Mutating a minibinder against a Butyrivibrio DUF2087 protein

The target is a DUF2087 domain-containing protein from an unclassified Butyrivibrio.

Target sequence: MYSLHPEIFNTKILDIIQEESDESALQKKRDNQYRQKVLDAFFEYGRLKSIPTQKKKERIILEEIAKAFEMGRIYPEREVNLIIADFHDDFCTLRRDLIGERIMARDASGYWLIPPVQK

Starting binder: SLSKREIAIAILKRMKAESIKQLIETRQKRKEIPESGGDLNIAMAYLQQANAIRRKLKIIDELIKKLQ

Predicted starting complex, target first:
């Protein structure tokens, strides 16, 4: 169990948070613009034209595909394949890459989304 | 007055807009299929329908490009 100490340097803390928030917001905007540029380049009518060869671009594509899955649900492999097939015919590669990028996990019971980092 | 070429492009753009609407509806219908229903044949049919609409859209895009 941890505790917060909100009374310490409240004015200075708010100034620091505001400055970091401004730079963080600008960087987040650049990341979102790059992400959208990748999605526009690789998707056509909601389907992937080709699997990117660059890891950074492929991760963006995989994260977009992952949105089709529900958090907290376990999927059999055939259902995972069907969901991914809506995006691209090579669902085997994409399924394996979802596991390899640790966006999804699997065991004998099936496949599931890995929850985002807590906090 | 509009040329035959301009009329053809206008018709193709209308067909494109309608086909995009159909694609969105088809993908939405697939999402509404309950997972517990286990009706993979219906889900597969919607996937095949969506891909047919995507093929139509690609042809429309190529035709518009050639006419421009």
């Amino acid at each position: 169990m941890y505790s917060l100490h909100p009374e310490i340097f409240n004015t200075k803390i708010l100034d620091i948070i505001q400055e970091e928030s401004d730079e963080s917001a600008l960087q987040k905007k650049r990341d979102n613009q790059y992400r959208q540029k990748v999605l526009d380049a690789f998707f056509e009518y909601g389907r992937l034209k080709s699997i990117p060869t660059q890891k950074k671009k492929e991760r963006i594509i995989l994260e977009e595909i992952a949105k089709a899955f529900e958090m907290g649900r376990i999927y059999p492999e055939r259902e995972v394949n069907l969901i991914i097939a809506d995006f691209h015919d090579d669902f085997c590669t994409l399924r394996r890459d979802l596991i390899g990028e640790r966006i999804m996990a699997r065991d004998a019971s099936g496949y599931w989304l890995i929850p985002p980092v807590q906090k | 007055s509009l040329s035959k070429r301009e009329i053809a492009i206008a018709i193709l753009k209308r067909m494109k807009a309608e086909s995009i609407k159909q694609l969105i509806e088809t993908r939405q219908k697939r999402k509404e299929i309950p997972e517990s229903g286990g009706d993979l044949n219906i889900a597969m049919a919607y996937l095949q329908q969506a891909n047919a609409i995507r093929r139509k859209l690609k042809i429309i895009d190529e035709l518009i490009k050639k006419l421009q």

Every structure and binding outcome here is a computer prediction, not a measurement.

Design 1. We begin with K58E, which is predicted to be very harmful compared with the starting binder, our first reference. K58, on the binder's second helix, rests against the target's E44. With glutamate there, the model finds no reliable binding position, plausibly because one acid now faces another.

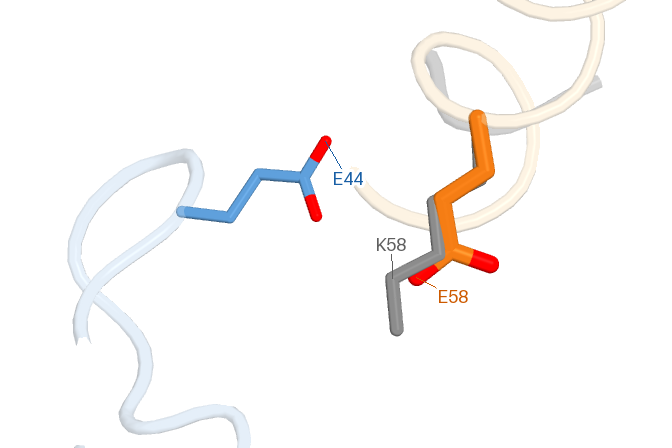
K58E beside the target's E44, with the old side chain in gray, the new one in orange and target residues in blue. Each close-up shows one of several predicted models, with close polar atoms joined by dashes; the text goes by what most predictions agree on, which may be fewer bonds.

Design 2. K16M is also predicted to be very harmful. On the first helix, K16 lies against the target's Y45 and hydrogen bonds to it. Methionine has a similar reach but lacks the amino group, which may be why the complex becomes uncertain.

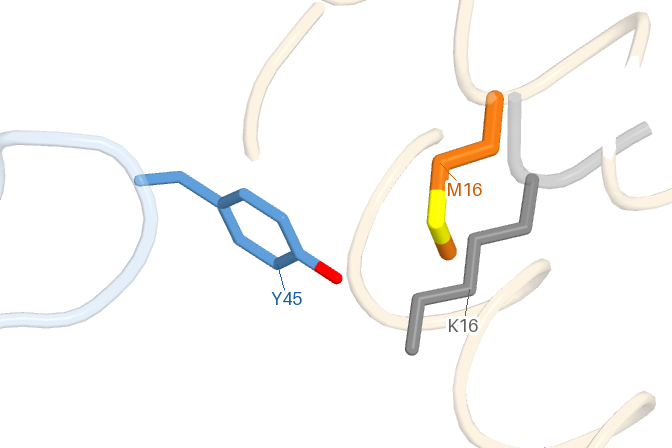
K16M and the target's Y45.

Design 3. For R30E, the prediction is severe harm. R30, on the first helix, only grazes the target's L82 and I83, yet the mutant cannot be placed with confidence. Perhaps an acid is unwelcome so near these hydrophobic residues and the target's D86.

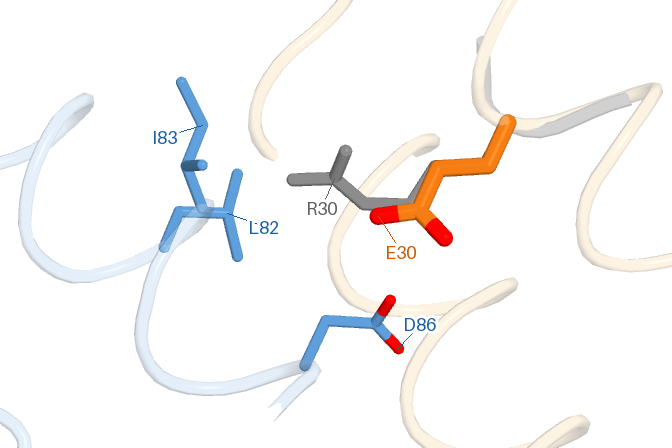
R30E, overlaid on the earlier pose, with the target's L82, I83 and D86.

Design 4. Together, R30L and D61F are predicted to be harmful. Leucine replaces the arginine near the target's L82 and I83. Phenylalanine removes an acid close to the target's E44, but also gives up D61's hydrogen bond to the target's Y45. No dependable pose emerges, and either mutation could be responsible.

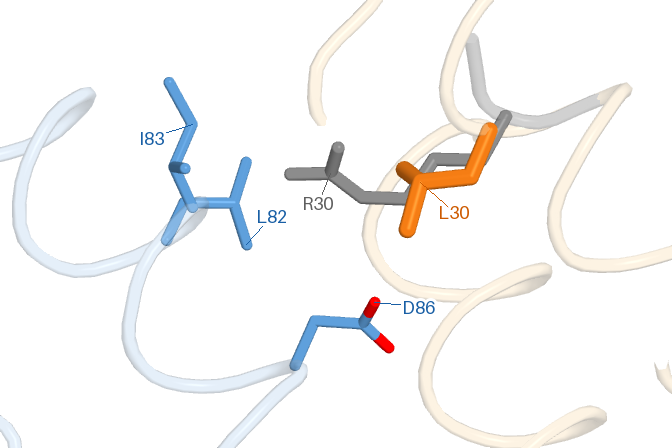
R30L, overlaid on the earlier pose, with the target's L82, I83 and D86.

Design 5. Next come R30I and L47N, a pair predicted to be highly harmful. The binder's L47 packs against the target's D86 from the second helix. Asparagine is more polar than leucine, while isoleucine is shorter and more rigid than arginine. The binding position is unresolved, and we cannot separate their effects.

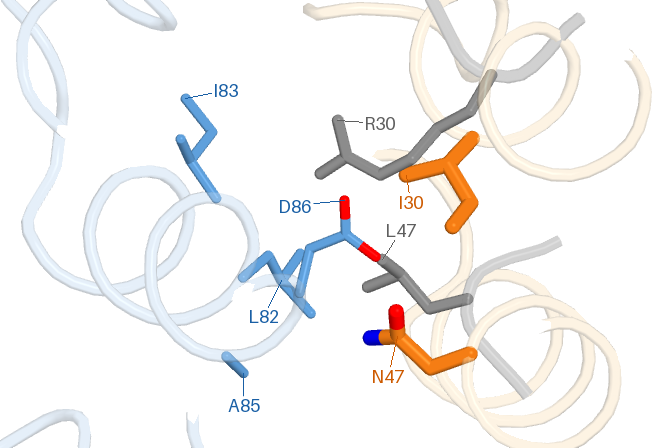
L47N and R30I with the target's L82, I83, A85 and D86.

Design 6. L57Y is predicted to do great harm. L57, on the second helix, sits against the target's Y45, and the tyrosine version has no convincing pose. A larger ring may not fit where leucine does.

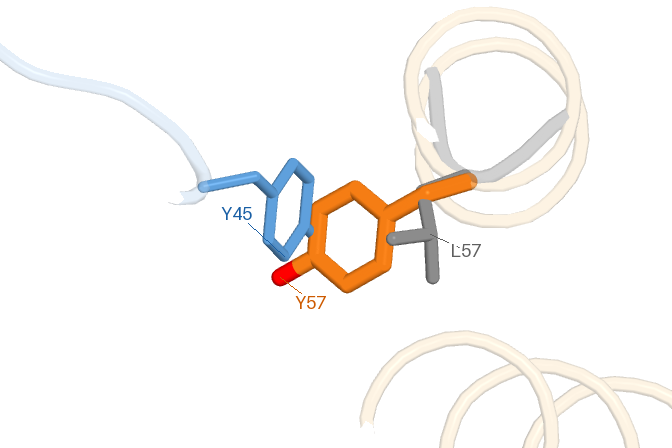
L57Y, overlaid on the earlier pose, with the target's Y45.

Design 7. With L23N, we get another strongly harmful prediction. L23 meets the target's Y45 from the first helix. A small polar amide probably covers that ring poorly, and the model no longer settles on a complex.

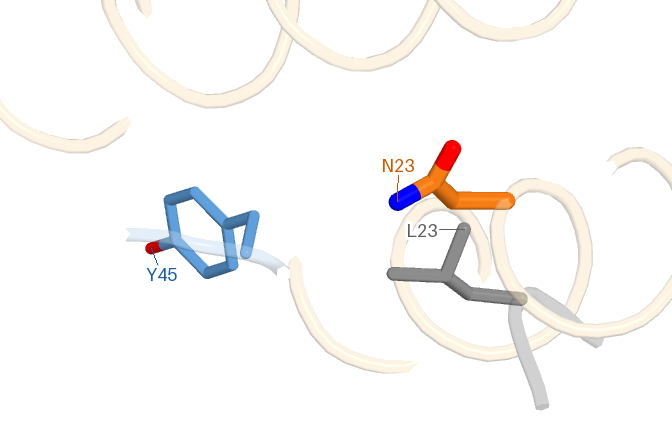
L23N and the target's Y45.

Design 8. R30M is predicted to be very helpful. Where arginine only brushed the target's L82 and I83, methionine packs against its D86. The binder's P34 and A43 also gain contact with the target's E79 and L82, respectively, and the binder's E35 is no longer close to E79's like charge. An uncharged, flexible side chain may let this region seat better. This becomes the reference.

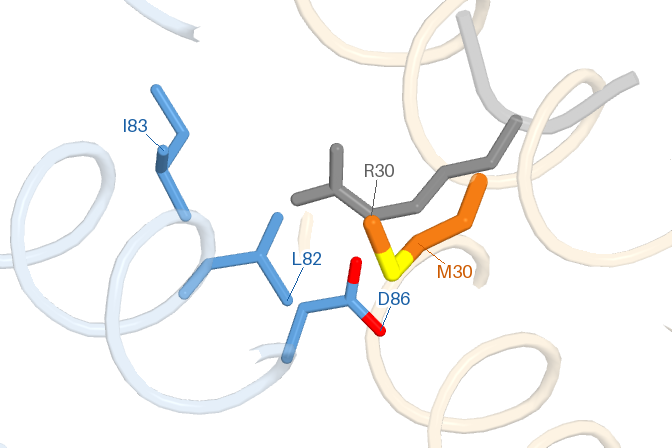
R30M with the target's L82, I83 and D86.

Design 9. Combining L23M with D61R is predicted to be very harmful. Arginine might seem a good partner for the target's E44, but it replaces an aspartate that hydrogen bonds to the target's Y45, while methionine alters the packing on that same ring. The pose is uncertain, and the blame cannot be divided.

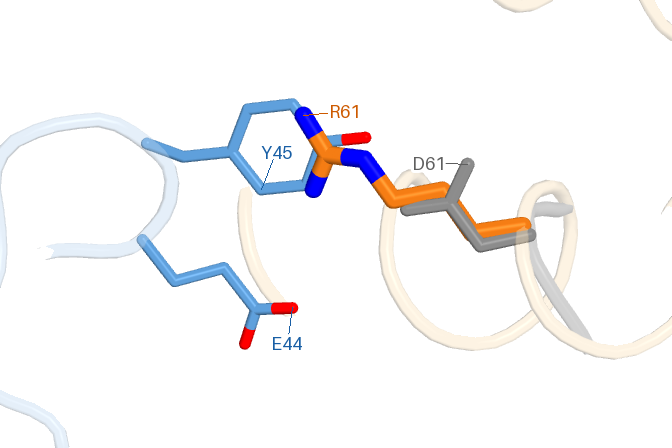
D61R, overlaid on the earlier pose, with the target's E44 and Y45.

Design 10. M30Y is predicted to be seriously harmful. Like methionine, tyrosine packs against the target's D86, and it even adds a hydrogen bond to it. These contacts don't explain the loss, though the ring's bulk may matter.

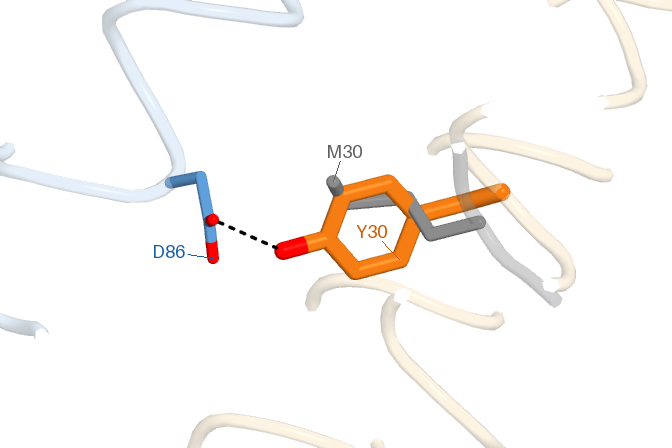
M30Y and the target's D86.

Design 11. E35N, at the end of the first helix, is predicted to be helpful. In the reference, E35 lies near the target's acidic E70, whereas the neutral asparagine rests on its Y75. The binder's R27 gains packing and a backbone hydrogen bond at the target's G46, and its R54 gains a hydrogen bond to the backbone of the target's D86. Relief of charge repulsion is a likely reason. The new reference carries M30 and N35.

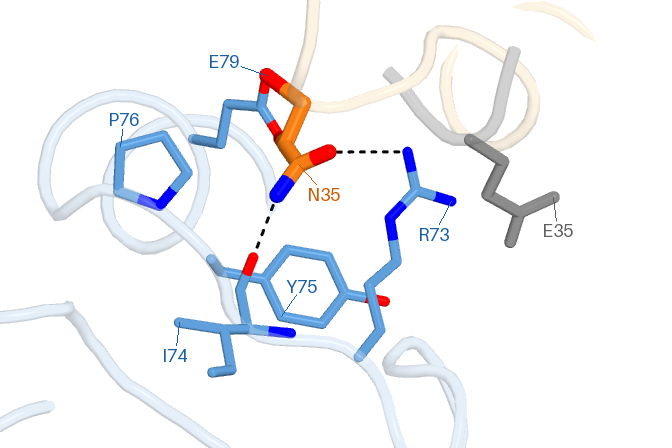
E35N, with the old binder overlaid on the new pose, near the target's R73, Y75 and E79.

Design 12. On its own, L47A is predicted to be very harmful. The binder's leucine covers the target's A85 and D86. Alanine is probably too short to do that, and no trustworthy pose remains.

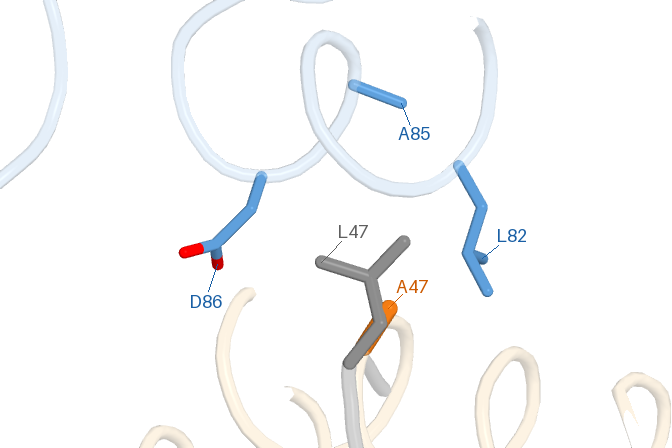
L47A with the target's L82, A85 and D86.

Design 13. The prediction for P34K is strongly harmful. Proline makes only glancing contact with the target's R73 and E79, while lysine packs on its I83. Farther away, the binder's R54 loses its hydrogen bond to the backbone of the target's D86, and K58 loses a salt bridge to the target's E44. A local gain seems to disturb the wider fit.

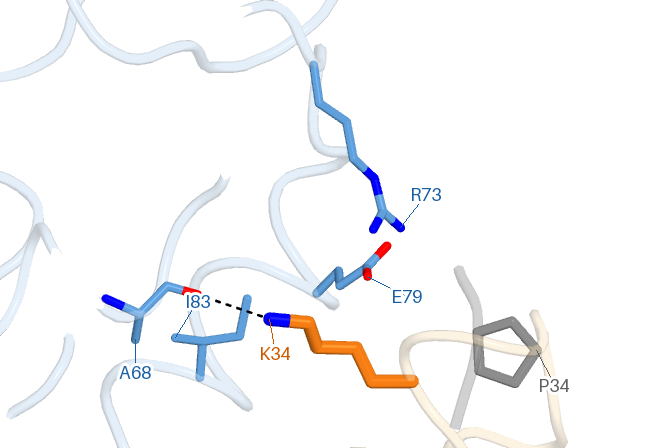
P34K, with the old binder overlaid on the new pose, near the target's R73, E79 and I83.

Design 14. R27S with L47F is predicted to be very harmful. Serine can hardly span the target's G46 and D86 as R27 does, and phenylalanine puts a bulky ring where leucine meets the target's A85 and D86. Either could account for the lack of a credible pose.

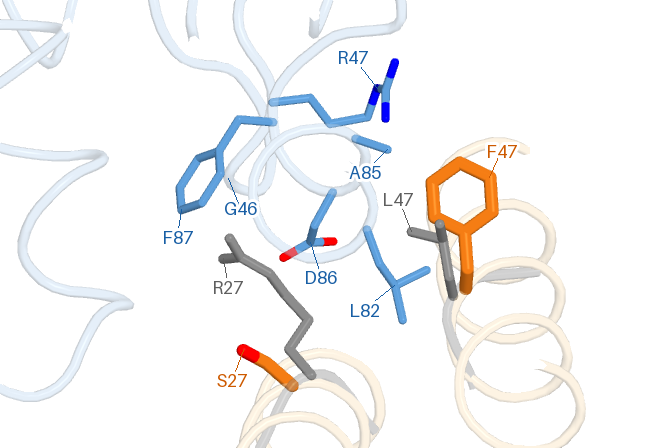
L47F and R27S, overlaid on the earlier pose, with the target's G46, A85 and D86.

Design 15. S36N is predicted to be harmful. Serine just reaches the target's R73 from the end of the first helix, and asparagine makes no lasting target contact. R54's hydrogen bond to the backbone of the target's D86 disappears too, although the contacts don't show why.

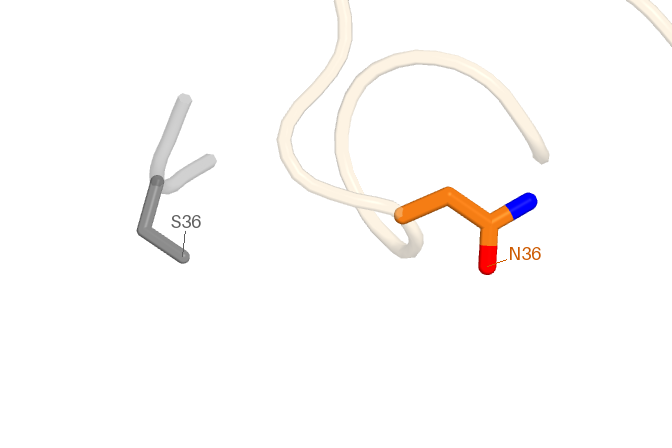
S36N, with the old binder overlaid on the new pose and no target residue near enough to draw.

Design 16. Paired, L47K and N51D are predicted to be harmful. On the second helix, aspartate turns N51's faint contact with the target's R47 into a salt bridge. But lysine brings a positive charge near that same arginine, and keeps leucine's packing on the target's A85 without that on D86. Those costs may outweigh the bridge, though neither mutation is tested alone.

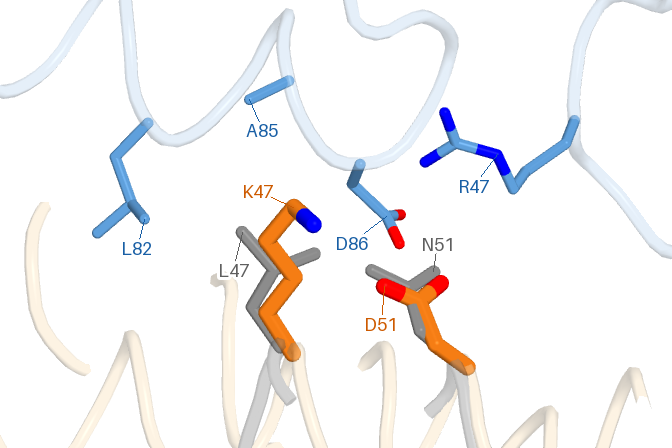
L47K and N51D with the target's R47, A85 and D86.

Design 17. R27N is predicted to be severely harmful. From the first helix, arginine hydrogen bonds to the backbone of the target's G46 and forms a salt bridge with its D86. The mutant has no reliable pose, suggesting that both length and charge matter here.

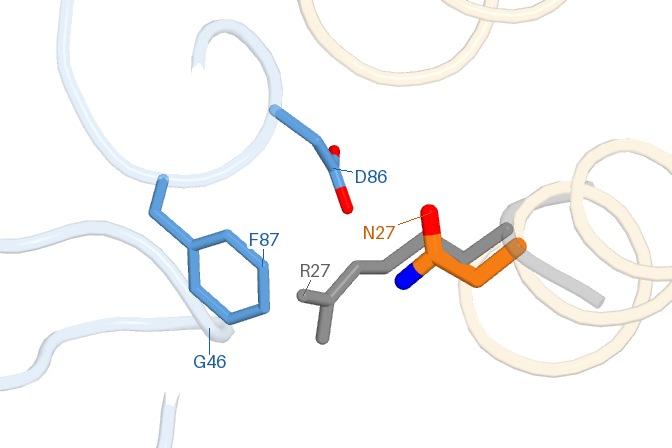
R27N, overlaid on the earlier pose, with the target's G46, D86 and F87.

Design 18. M30H and P34I together are predicted to be helpful. Histidine keeps methionine's contact with the target's D86, and adds packing on L82 and a hydrogen bond to its backbone. Isoleucine packs against the target's E79, L82 and I83. Unlike proline, it has a backbone NH, and its main chain hydrogen bonds to the target's R73. The binder's R27 also gains packing on D86. The mutations share the credit, and both are kept.

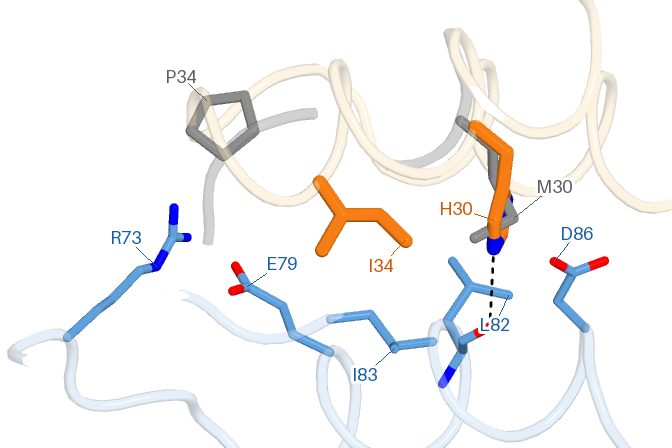
P34I and M30H with the target's R73, E79, L82, I83 and D86.

Design 18 is the best overall. It differs from the start by R30H, P34I and E35N, and is predicted to bind much better, with a confidently modelled interface.

Final binder: SLSKREIAIAILKRMKAESIKQLIETRQKHKEIINSGGDLNIAMAYLQQANAIRRKLKIIDELIKKLQ

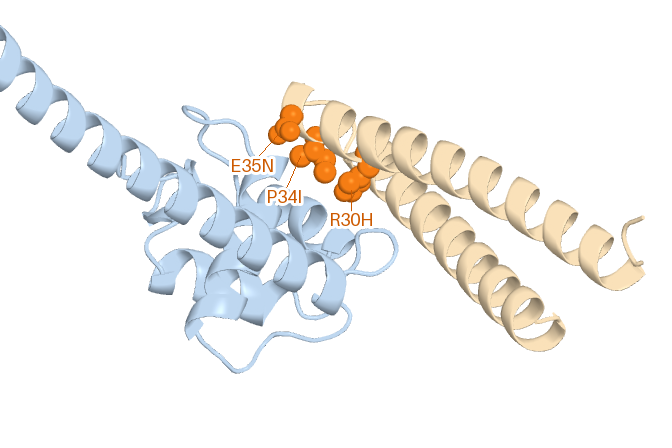
The final complex, with the target in pale blue, the binder in pale orange and side chains that differ from the start as orange spheres.

So what does this target want? Around its Y45, the predictions favor keeping the binder's K16, I20, L23 and L57 for packing and D61 for a hydrogen bond, although I20 is never mutated and D61 never alone. At its D86, they favor the long, positive R27 and R54, which also reach the backbone of the target's G46 and Y45, respectively. R54 is likewise untested. Leucine at binder position 47 covers the target's A85 and D86, and every design replacing it fares worse.

The predicted gains come late in the first helix, facing the target's L82, I83 and the loop around R73. There the predictions favor methionine at position 30, or histidine paired with a hydrophobic isoleucine at 34, along with a neutral asparagine at 35 and the original serine at 36. They argue against acids at binder positions 30, 35 and 58, tyrosine at 30 or 57, lysine at 34, and shorter side chains at 27 or 47. An added hydrogen bond or salt bridge does not by itself ensure better predicted binding.